The target is a peptidoglycan-binding protein from Gammaproteobacteria; the sequence used may be one domain of it.

Target sequence: MEGLIIDVPRGVTQIGALDVVTLNRGRRDGLLEGNVLAVIKTGETVRDRQTGEPLKIPDEAAGWLMVFRSYDRLSYGLVLKATRSLAVLDKVRNP

Starting binder, a nanobody numbered sequentially along the chain shown: QVQLVESGGGLVQAGGSLRLSCAASESLSSLILVGWFRQAPGPEREFVATILISNGVTYYRNSVKGRFTISRDNAKNTVYLQMNNMKPEDTAVYYCAAVAEIVTNPNRVKRYWGQGTQVTVSS

The two are predicted to dock like this:
């Protein structure tokens, strides 16, 4: 299962433990209350200015969350830990 | 307004066991989740264990899996952390946390923390 964060708390400096995020996946996608997901920052591809070669910056885990409410096509998760600030369009997937 | 009162902290020898209790001032059924966090000397509290109230599903920090067990007693409005085979690195102040929904806004929550209880594991 792979999905995205589509809403995060506003007005905070950094999204962290026990903050709520909204996911664009729900029961129809196999997400149930108690499921734990990893939050992933997708690495960008940059160009080496000296060689012209594209370089992929690796994806990085940014935290994990537990789903506490699941509807058909969306769900809410509680952050258990975040090592980076979580944001809309961050990827979520099975750990 | 939910109040959380931790108890059961203290000094224990390595390999020993300790059980923490977190008594909530309201029914656990009004909460989404209860969990334990801990803070050793250093900058951040670390996640230890959680229990989702609706279905009893638990999740643990990897370093405590198989040694710690979170459980609940709904009749007493209390969540427990049973800590077995304790190690010096488990030494920390342990905090109970609870999460409740804001009634009119299901994508927002209210967070509550206890006062903390010291756990010290001697080598």

Every structure and every outcome below is a computed prediction; no binding has been measured.

## Step 1: L to P at position 52, R to Y at position 111

Two substitutions go in together, one in the binder's CDR2 and one in its CDR3. Predicted affinity decreases by a large margin, and the starting design remains the running best. In that design, binder L52 lies against target E33, M66 and F68, while binder R111 rests on target L18 and forms a salt bridge with target D19. The variant has no reliable modelled placement, so its new contacts are unknown. Tyrosine carries no positive charge to pair with D19, which probably contributes, but the pair cannot be separated here.

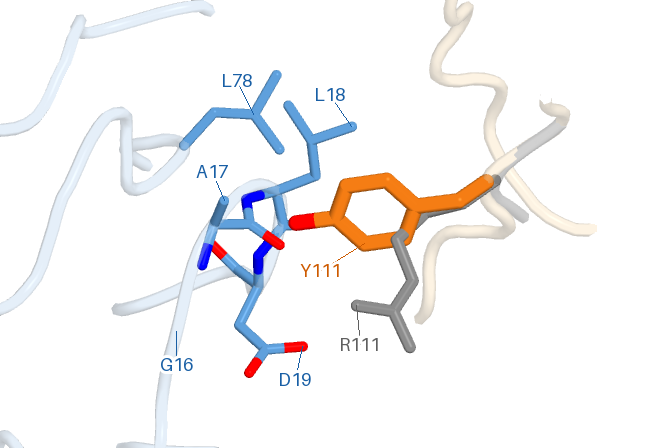
R to Y at position 111 on the binder, laid onto the earlier design's pose, with target residues G16, A17, L18, D19 and L78; the old side chain is gray, the new one orange and the target blue. Only one of the repeated predictions is pictured each time, with dashes for its possible hydrogen bonds; a bond that most other predictions lack is treated as absent in the text.

## Step 2: I to Y at position 32

This single substitution is in CDR1. It is disfavored by the calculation, and I32 stays in the running best. I32 is an aliphatic side chain packed against target F68. Tyrosine is also able to pack on an aromatic ring, but it is larger and brings a polar hydroxyl. One of those differences may be poorly accommodated beside F68; with no dependable pose for the variant, the model does not show which.

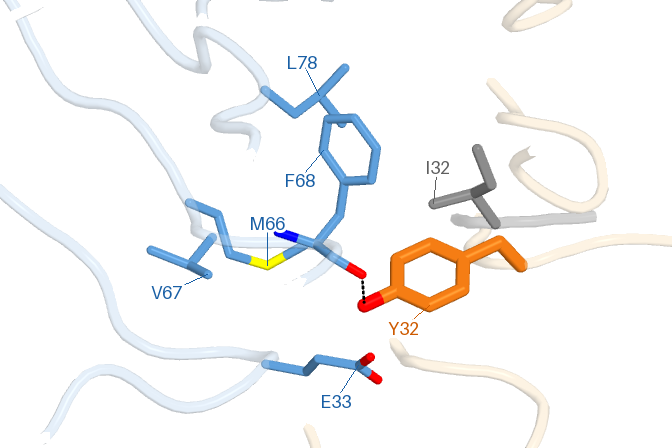
I to Y at position 32 on the binder, with target residues E33, M66, V67, F68 and L78.

## Step 3: A to K at position 97

The substitution sits at the start of CDR3. It is expected to reduce affinity strongly, and the running best keeps its alanine. A97 makes only marginal contact with target L18. Lysine puts a long, charged chain where a small nonpolar one had been, next to a hydrophobic leucine. That mismatch in size and polarity is a likely reason for the drop, although the variant's own pose is too uncertain to confirm it.

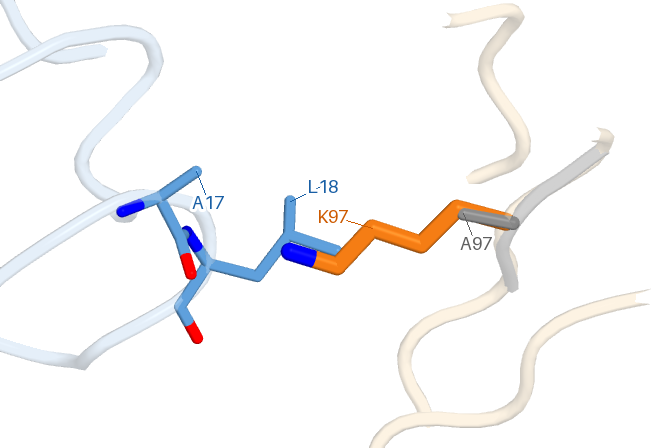
A to K at position 97 on the binder, laid onto the earlier design's pose, with target residues A17 and L18.

## Step 4: S to D at position 54

Here the change is in CDR2. Predicted affinity decreases, and S54 is retained. The serine is uncharged and hydrogen-bonds to target E33. Aspartate is negatively charged, as is E33, so the likely problem is repulsion where there had been a favorable polar contact. No trustworthy placement emerges for D54, so this rests on charge alone.

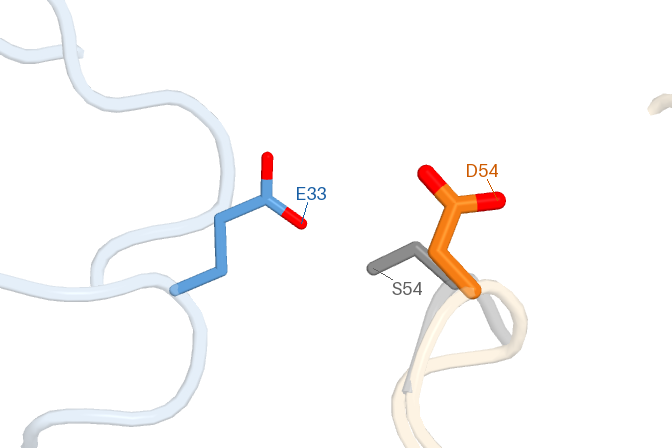
S to D at position 54 on the binder, laid onto the earlier design's pose, with target residue E33.

## Step 5: R to L at position 111

Position 111, late in CDR3, is now changed by itself. The calculation disfavors leucine, and the running best keeps R111. The arginine does two jobs: it packs on target L18 and pairs with target D19. Leucine could in principle serve the first, being hydrophobic, but it cannot serve the second. The prediction is consistent with the charge mattering here, though the modelled pose of the variant is not dependable.

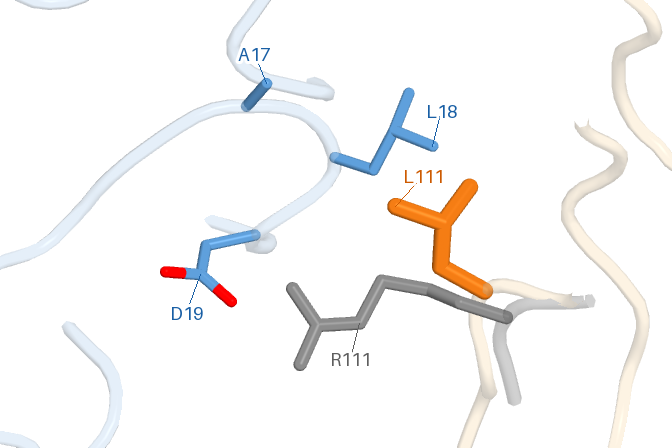
R to L at position 111 on the binder, laid onto the earlier design's pose, with target residues A17, L18 and D19.

## Step 6: R to Y at position 111

The tyrosine from step 1 returns, this time without the proline at position 52. It is expected to reduce affinity, and R111 stays. The fall is smaller than it was for the pair. Tyrosine, like leucine, offers a surface for target L18 but no positive charge for target D19, and losing that salt bridge is again the probable cost. Where Y111 would actually settle remains unresolved.

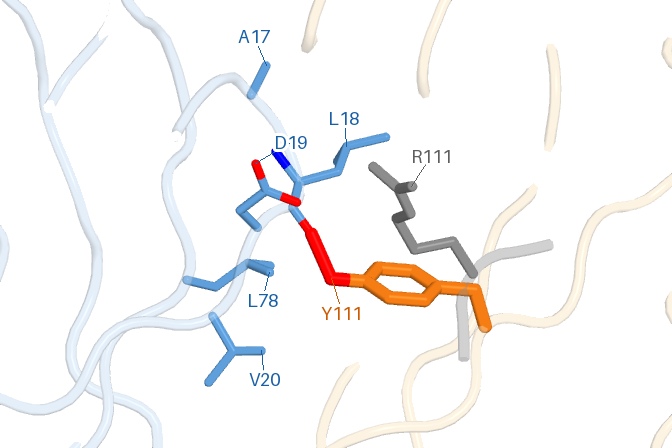
R to Y at position 111 on the binder, with target residues A17, L18, D19, V20 and L78.

## Step 7: V to W at position 57, V to L at position 109

One substitution is in CDR2 and the other in CDR3. Together they lower predicted affinity by a large margin, so neither is carried forward. Binder V57 packs on target G34, and binder V109 packs on target V20. Both replacements stay hydrophobic but are larger, tryptophan by far the more so. Excess bulk is a reasonable suspicion, yet without a confident pose the model cannot say which position is responsible.

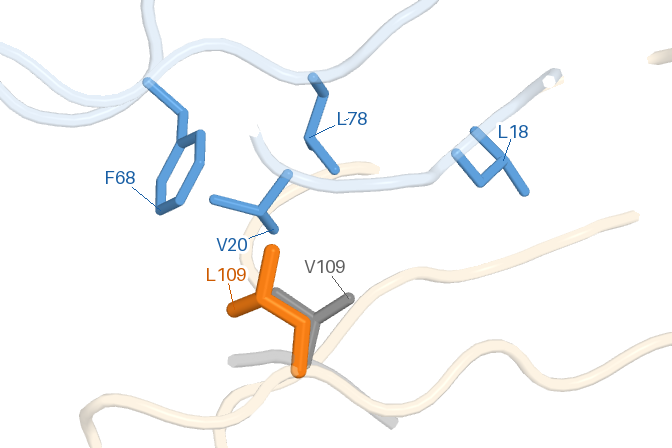
V to L at position 109 on the binder, laid onto the earlier design's pose, with target residues L18, V20, F68 and L78.

## Step 8: I to D at position 32, R to V at position 111

This step joins a CDR1 substitution to a CDR3 one. The combination is disfavored, and the running best is unchanged. I32 had packed on target F68, and R111 had held target L18 and D19. Aspartate replaces a greasy side chain with a charged one, while valine gives up the positive charge facing D19. Either loss could matter; the pair does not divide the blame, and no clear pose helps.

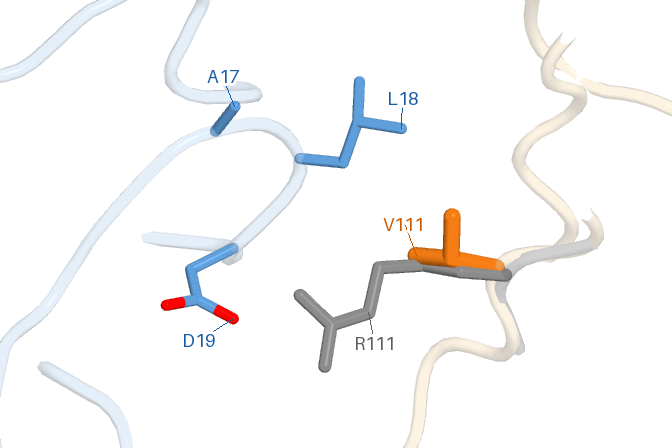
R to V at position 111 on the binder, laid onto the earlier design's pose, with target residues A17, L18 and D19.

## Step 9: I to W at position 32, V to M at position 99

The two substitutions fall in CDR1 and CDR3. Predicted affinity is essentially unchanged, so the running best stands without them. This time the variant has a modelled pose, and it is shifted. W32 reaches target F68, R69 and Y76, where I32 met only F68. M99 touches target V20, F68 and L78, whereas V99 packed on L18 and L78. Elsewhere, binder N55 loses its hydrogen bond to the backbone of target E33, V57 leaves target G34, and the salt bridge between binder E101 and target R69 disappears. The added hydrophobic contact may simply be offset by the lost polar contacts.

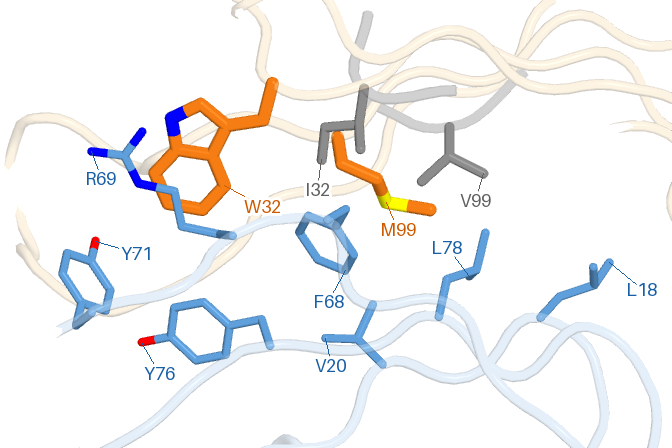
I to W at position 32 and V to M at position 99 on the binder, with target residues L18, V20, F68, R69, Y71, Y76 and L78.

## Step 10: R to V at position 111

Valine is now tried at 111 alone. Predicted affinity decreases sharply, and R111 remains. Valine is hydrophobic but short and uncharged, so it cannot replace the salt bridge to target D19 and probably covers target L18 less well. Oddly, the drop is larger than when valine came with D32 in step 8; the contacts, unresolved in both variants, do not explain that.

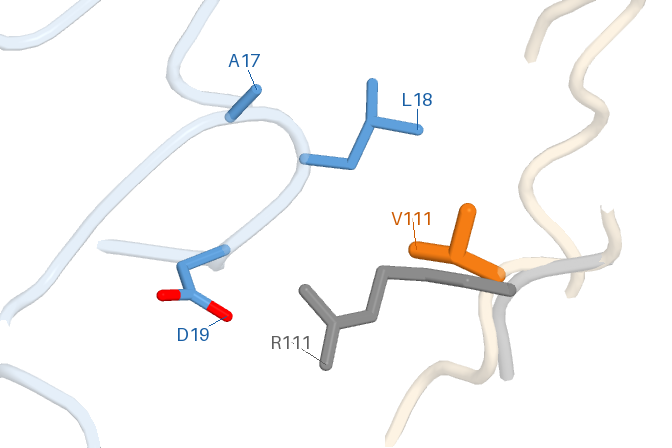
R to V at position 111 on the binder, laid onto the earlier design's pose, with target residues A17, L18 and D19.

## Step 11: L to N at position 33, A to S at position 97

A CDR1 leucine and a CDR3 alanine are replaced together. The calculation disfavors the pair, and both original residues stay. Binder L33 packs on target L78, and A97 only grazes target L18. Both new side chains are polar and face hydrophobic leucines, a plausible reason for the loss. L33 has the more substantial contact to lose, but the step does not isolate it, and the variant's pose is unclear.

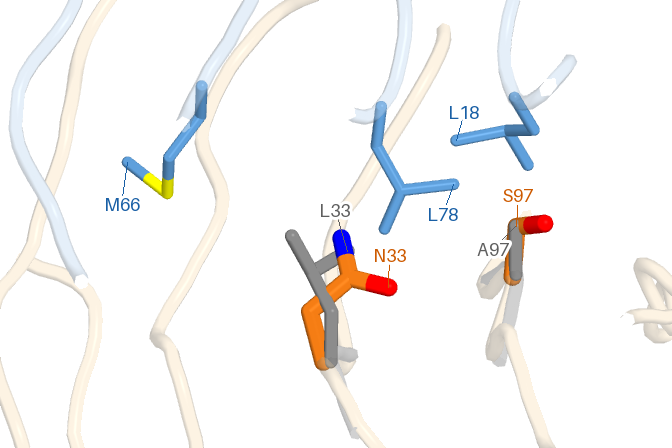
L to N at position 33 and A to S at position 97 on the binder, laid onto the earlier design's pose, with target residues L18, M66 and L78.

## Step 12: N to A at position 107, R to K at position 111

Both substitutions are in CDR3. Predicted affinity increases by a large margin, and A107 and K111 enter the running best together. K111 still packs on target L18 and still forms the salt bridge with target D19, as expected of a side chain that keeps the positive charge. A107 continues to pack on target Y76, now without asparagine's polar group. The listed contacts are the same before and after, so they do not account for the size of the gain or show which substitution supplies it.

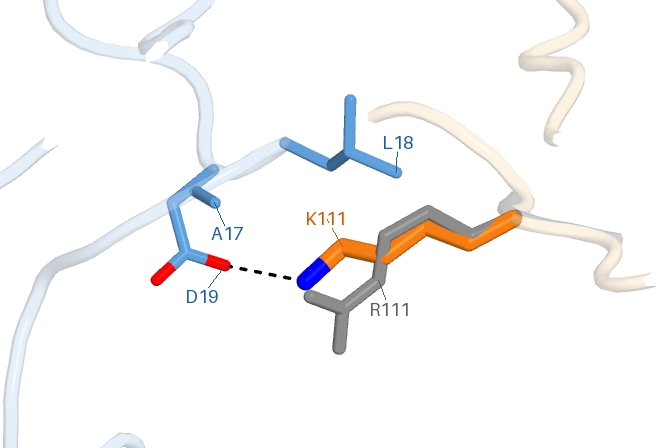
R to K at position 111 on the binder, with target residues A17, L18 and D19.

## Step 13: I to D at position 32

Aspartate is tested alone in CDR1, on the new running best. It is expected to reduce affinity strongly, and I32 stays. D32 remains against target F68 and even gains a salt bridge with target R69, while binder Y59 picks up target M66. Against that, binder S54 and N55 lose their hydrogen bonds to target E33 (N55's was to its backbone), and V57 loses target G34. The new ion pair apparently does not repay those losses and the charge placed beside an aromatic ring.

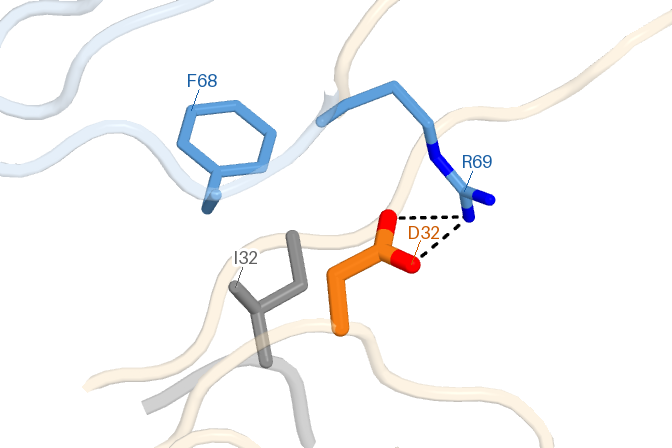
I to D at position 32 on the binder, with target residues F68 and R69.

## Step 14: R to N at position 108

This CDR3 substitution stands alone. It is favored by the calculation, and N108 joins the running best. R108 had packed on target P9; N108 makes no steady contact with the target. The gain appears next door, where binder P106 now packs on target F68 and Y76. A shorter, uncharged side chain may let the loop settle more closely, though that is an inference from the neighbor's contacts.

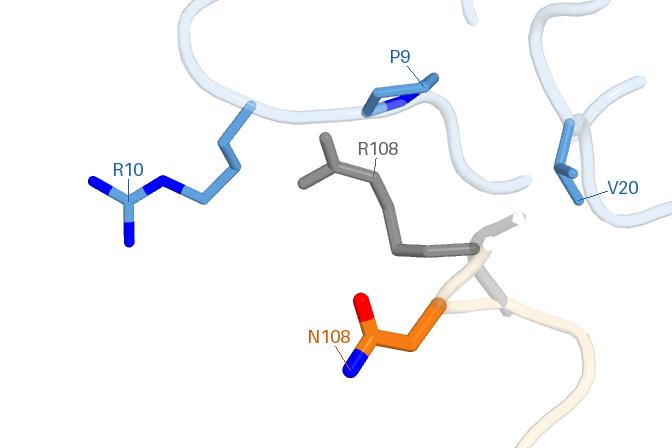
R to N at position 108 on the binder, with target residues P9, R10 and V20.

## Step 15: L to F at position 52, Y to N at position 59

Both substitutions are in CDR2. Predicted affinity decreases greatly, and the running best keeps L52 and Y59. F52 gains contacts, meeting target E33, G34, M66 and F68. N59 hydrogen-bonds to the backbone of target G34 and still touches target V36, but it loses target L80. Binder P106 also comes away from target F68 and Y76. Replacing a large aromatic with a small polar side chain on a hydrophobic patch is a likely cost, but F52 cannot be cleared.

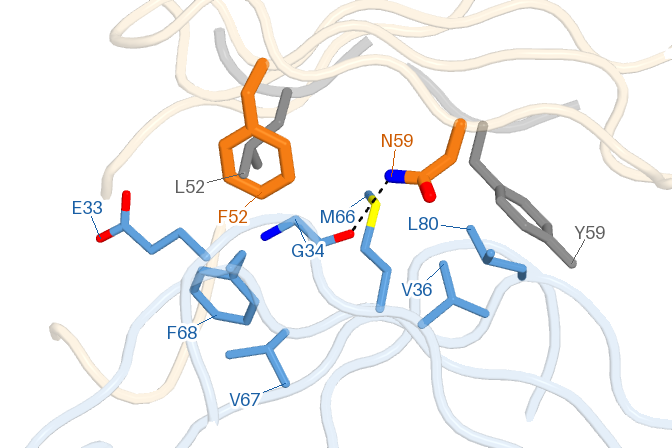
L to F at position 52 and Y to N at position 59 on the binder, with target residues E33, G34, V36, M66, V67, F68 and L80.

## Step 16: V to A at position 57, V to G at position 103

The last pair places one substitution in CDR2 and one in CDR3. Predicted affinity increases, and both A57 and G103 are carried forward. A57 still packs on target G34, with a smaller side chain that may suit a glycine surface. Position 103 has no steady target contact before or after. The contacts therefore leave the gain largely unexplained, and it belongs to the pair.

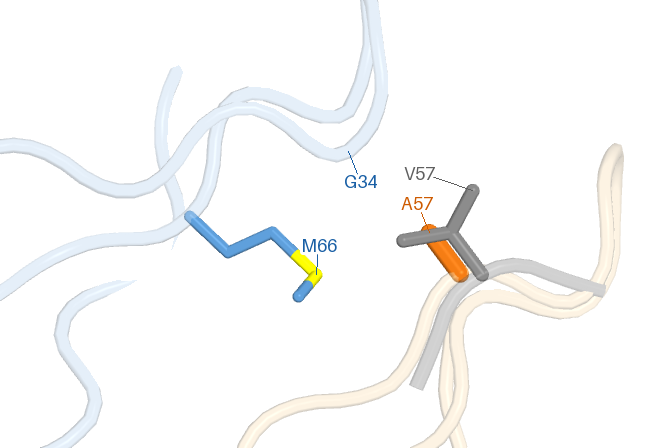
V to A at position 57 on the binder, with target residues G34 and M66.

## The overall best

The design from step 16 is the overall best, with predicted affinity far above the start. It carries A57, G103, A107, N108 and K111.

Final binder sequence: QVQLVESGGGLVQAGGSLRLSCAASESLSSLILVGWFRQAPGPEREFVATILISNGATYYRNSVKGRFTISRDNAKNTVYLQMNNMKPEDTAVYYCAAVAEIGTNPANVKKYWGQGTQVTVSS

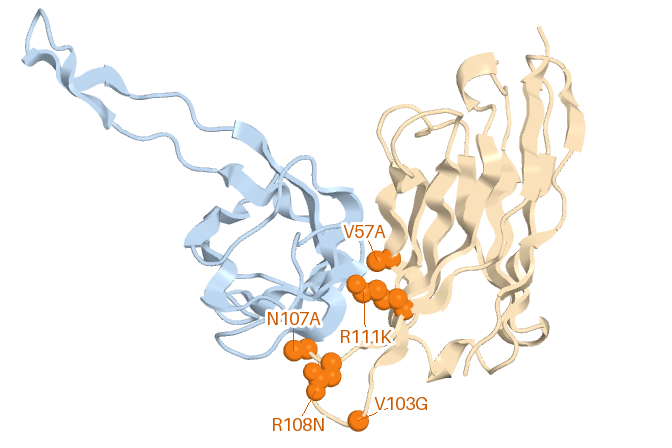
The whole final complex, with the target pale blue, the binder pale orange and the side chains that differ from the start shown as orange spheres.

## What this target wants from a binder

The predictions favor a hydrophobic core with a few well-placed polar contacts. Binder I32, L33, L52, Y59, V99 and V109 cover target residues including L18, V20, V36, F68, L78 and L80. At 32, isoleucine is the safest choice: tyrosine and aspartate are disfavored, and tryptophan is neutral only alongside M99. At 33, 52, 59 and 109, the original side chains look worth keeping, but their replacements were tested only in pairs.

Position 111 gives the clearest lesson. It needs a positive charge for target D19 and a chain that can also lie on L18. Leucine, tyrosine and valine are each disfavored alone; lysine keeps both contacts and is favored together with A107.

Near target E33, N55 contributes a hydrogen bond to the backbone, and an added negative charge at 54 is disfavored. Binder E101 pairs with target R69, but no substitution tests it directly. Small side chains look suitable at 57 and 97: alanine at 57 is favored within a pair, and lysine at 97 is strongly disfavored. At 108, asparagine is preferred to arginine, even without its own steady contact.

What to avoid, then, is charge set against the hydrophobic patch, loss of the positive charge at 111, and negative charge beside E33. Extra contacts alone are no guarantee of a better prediction.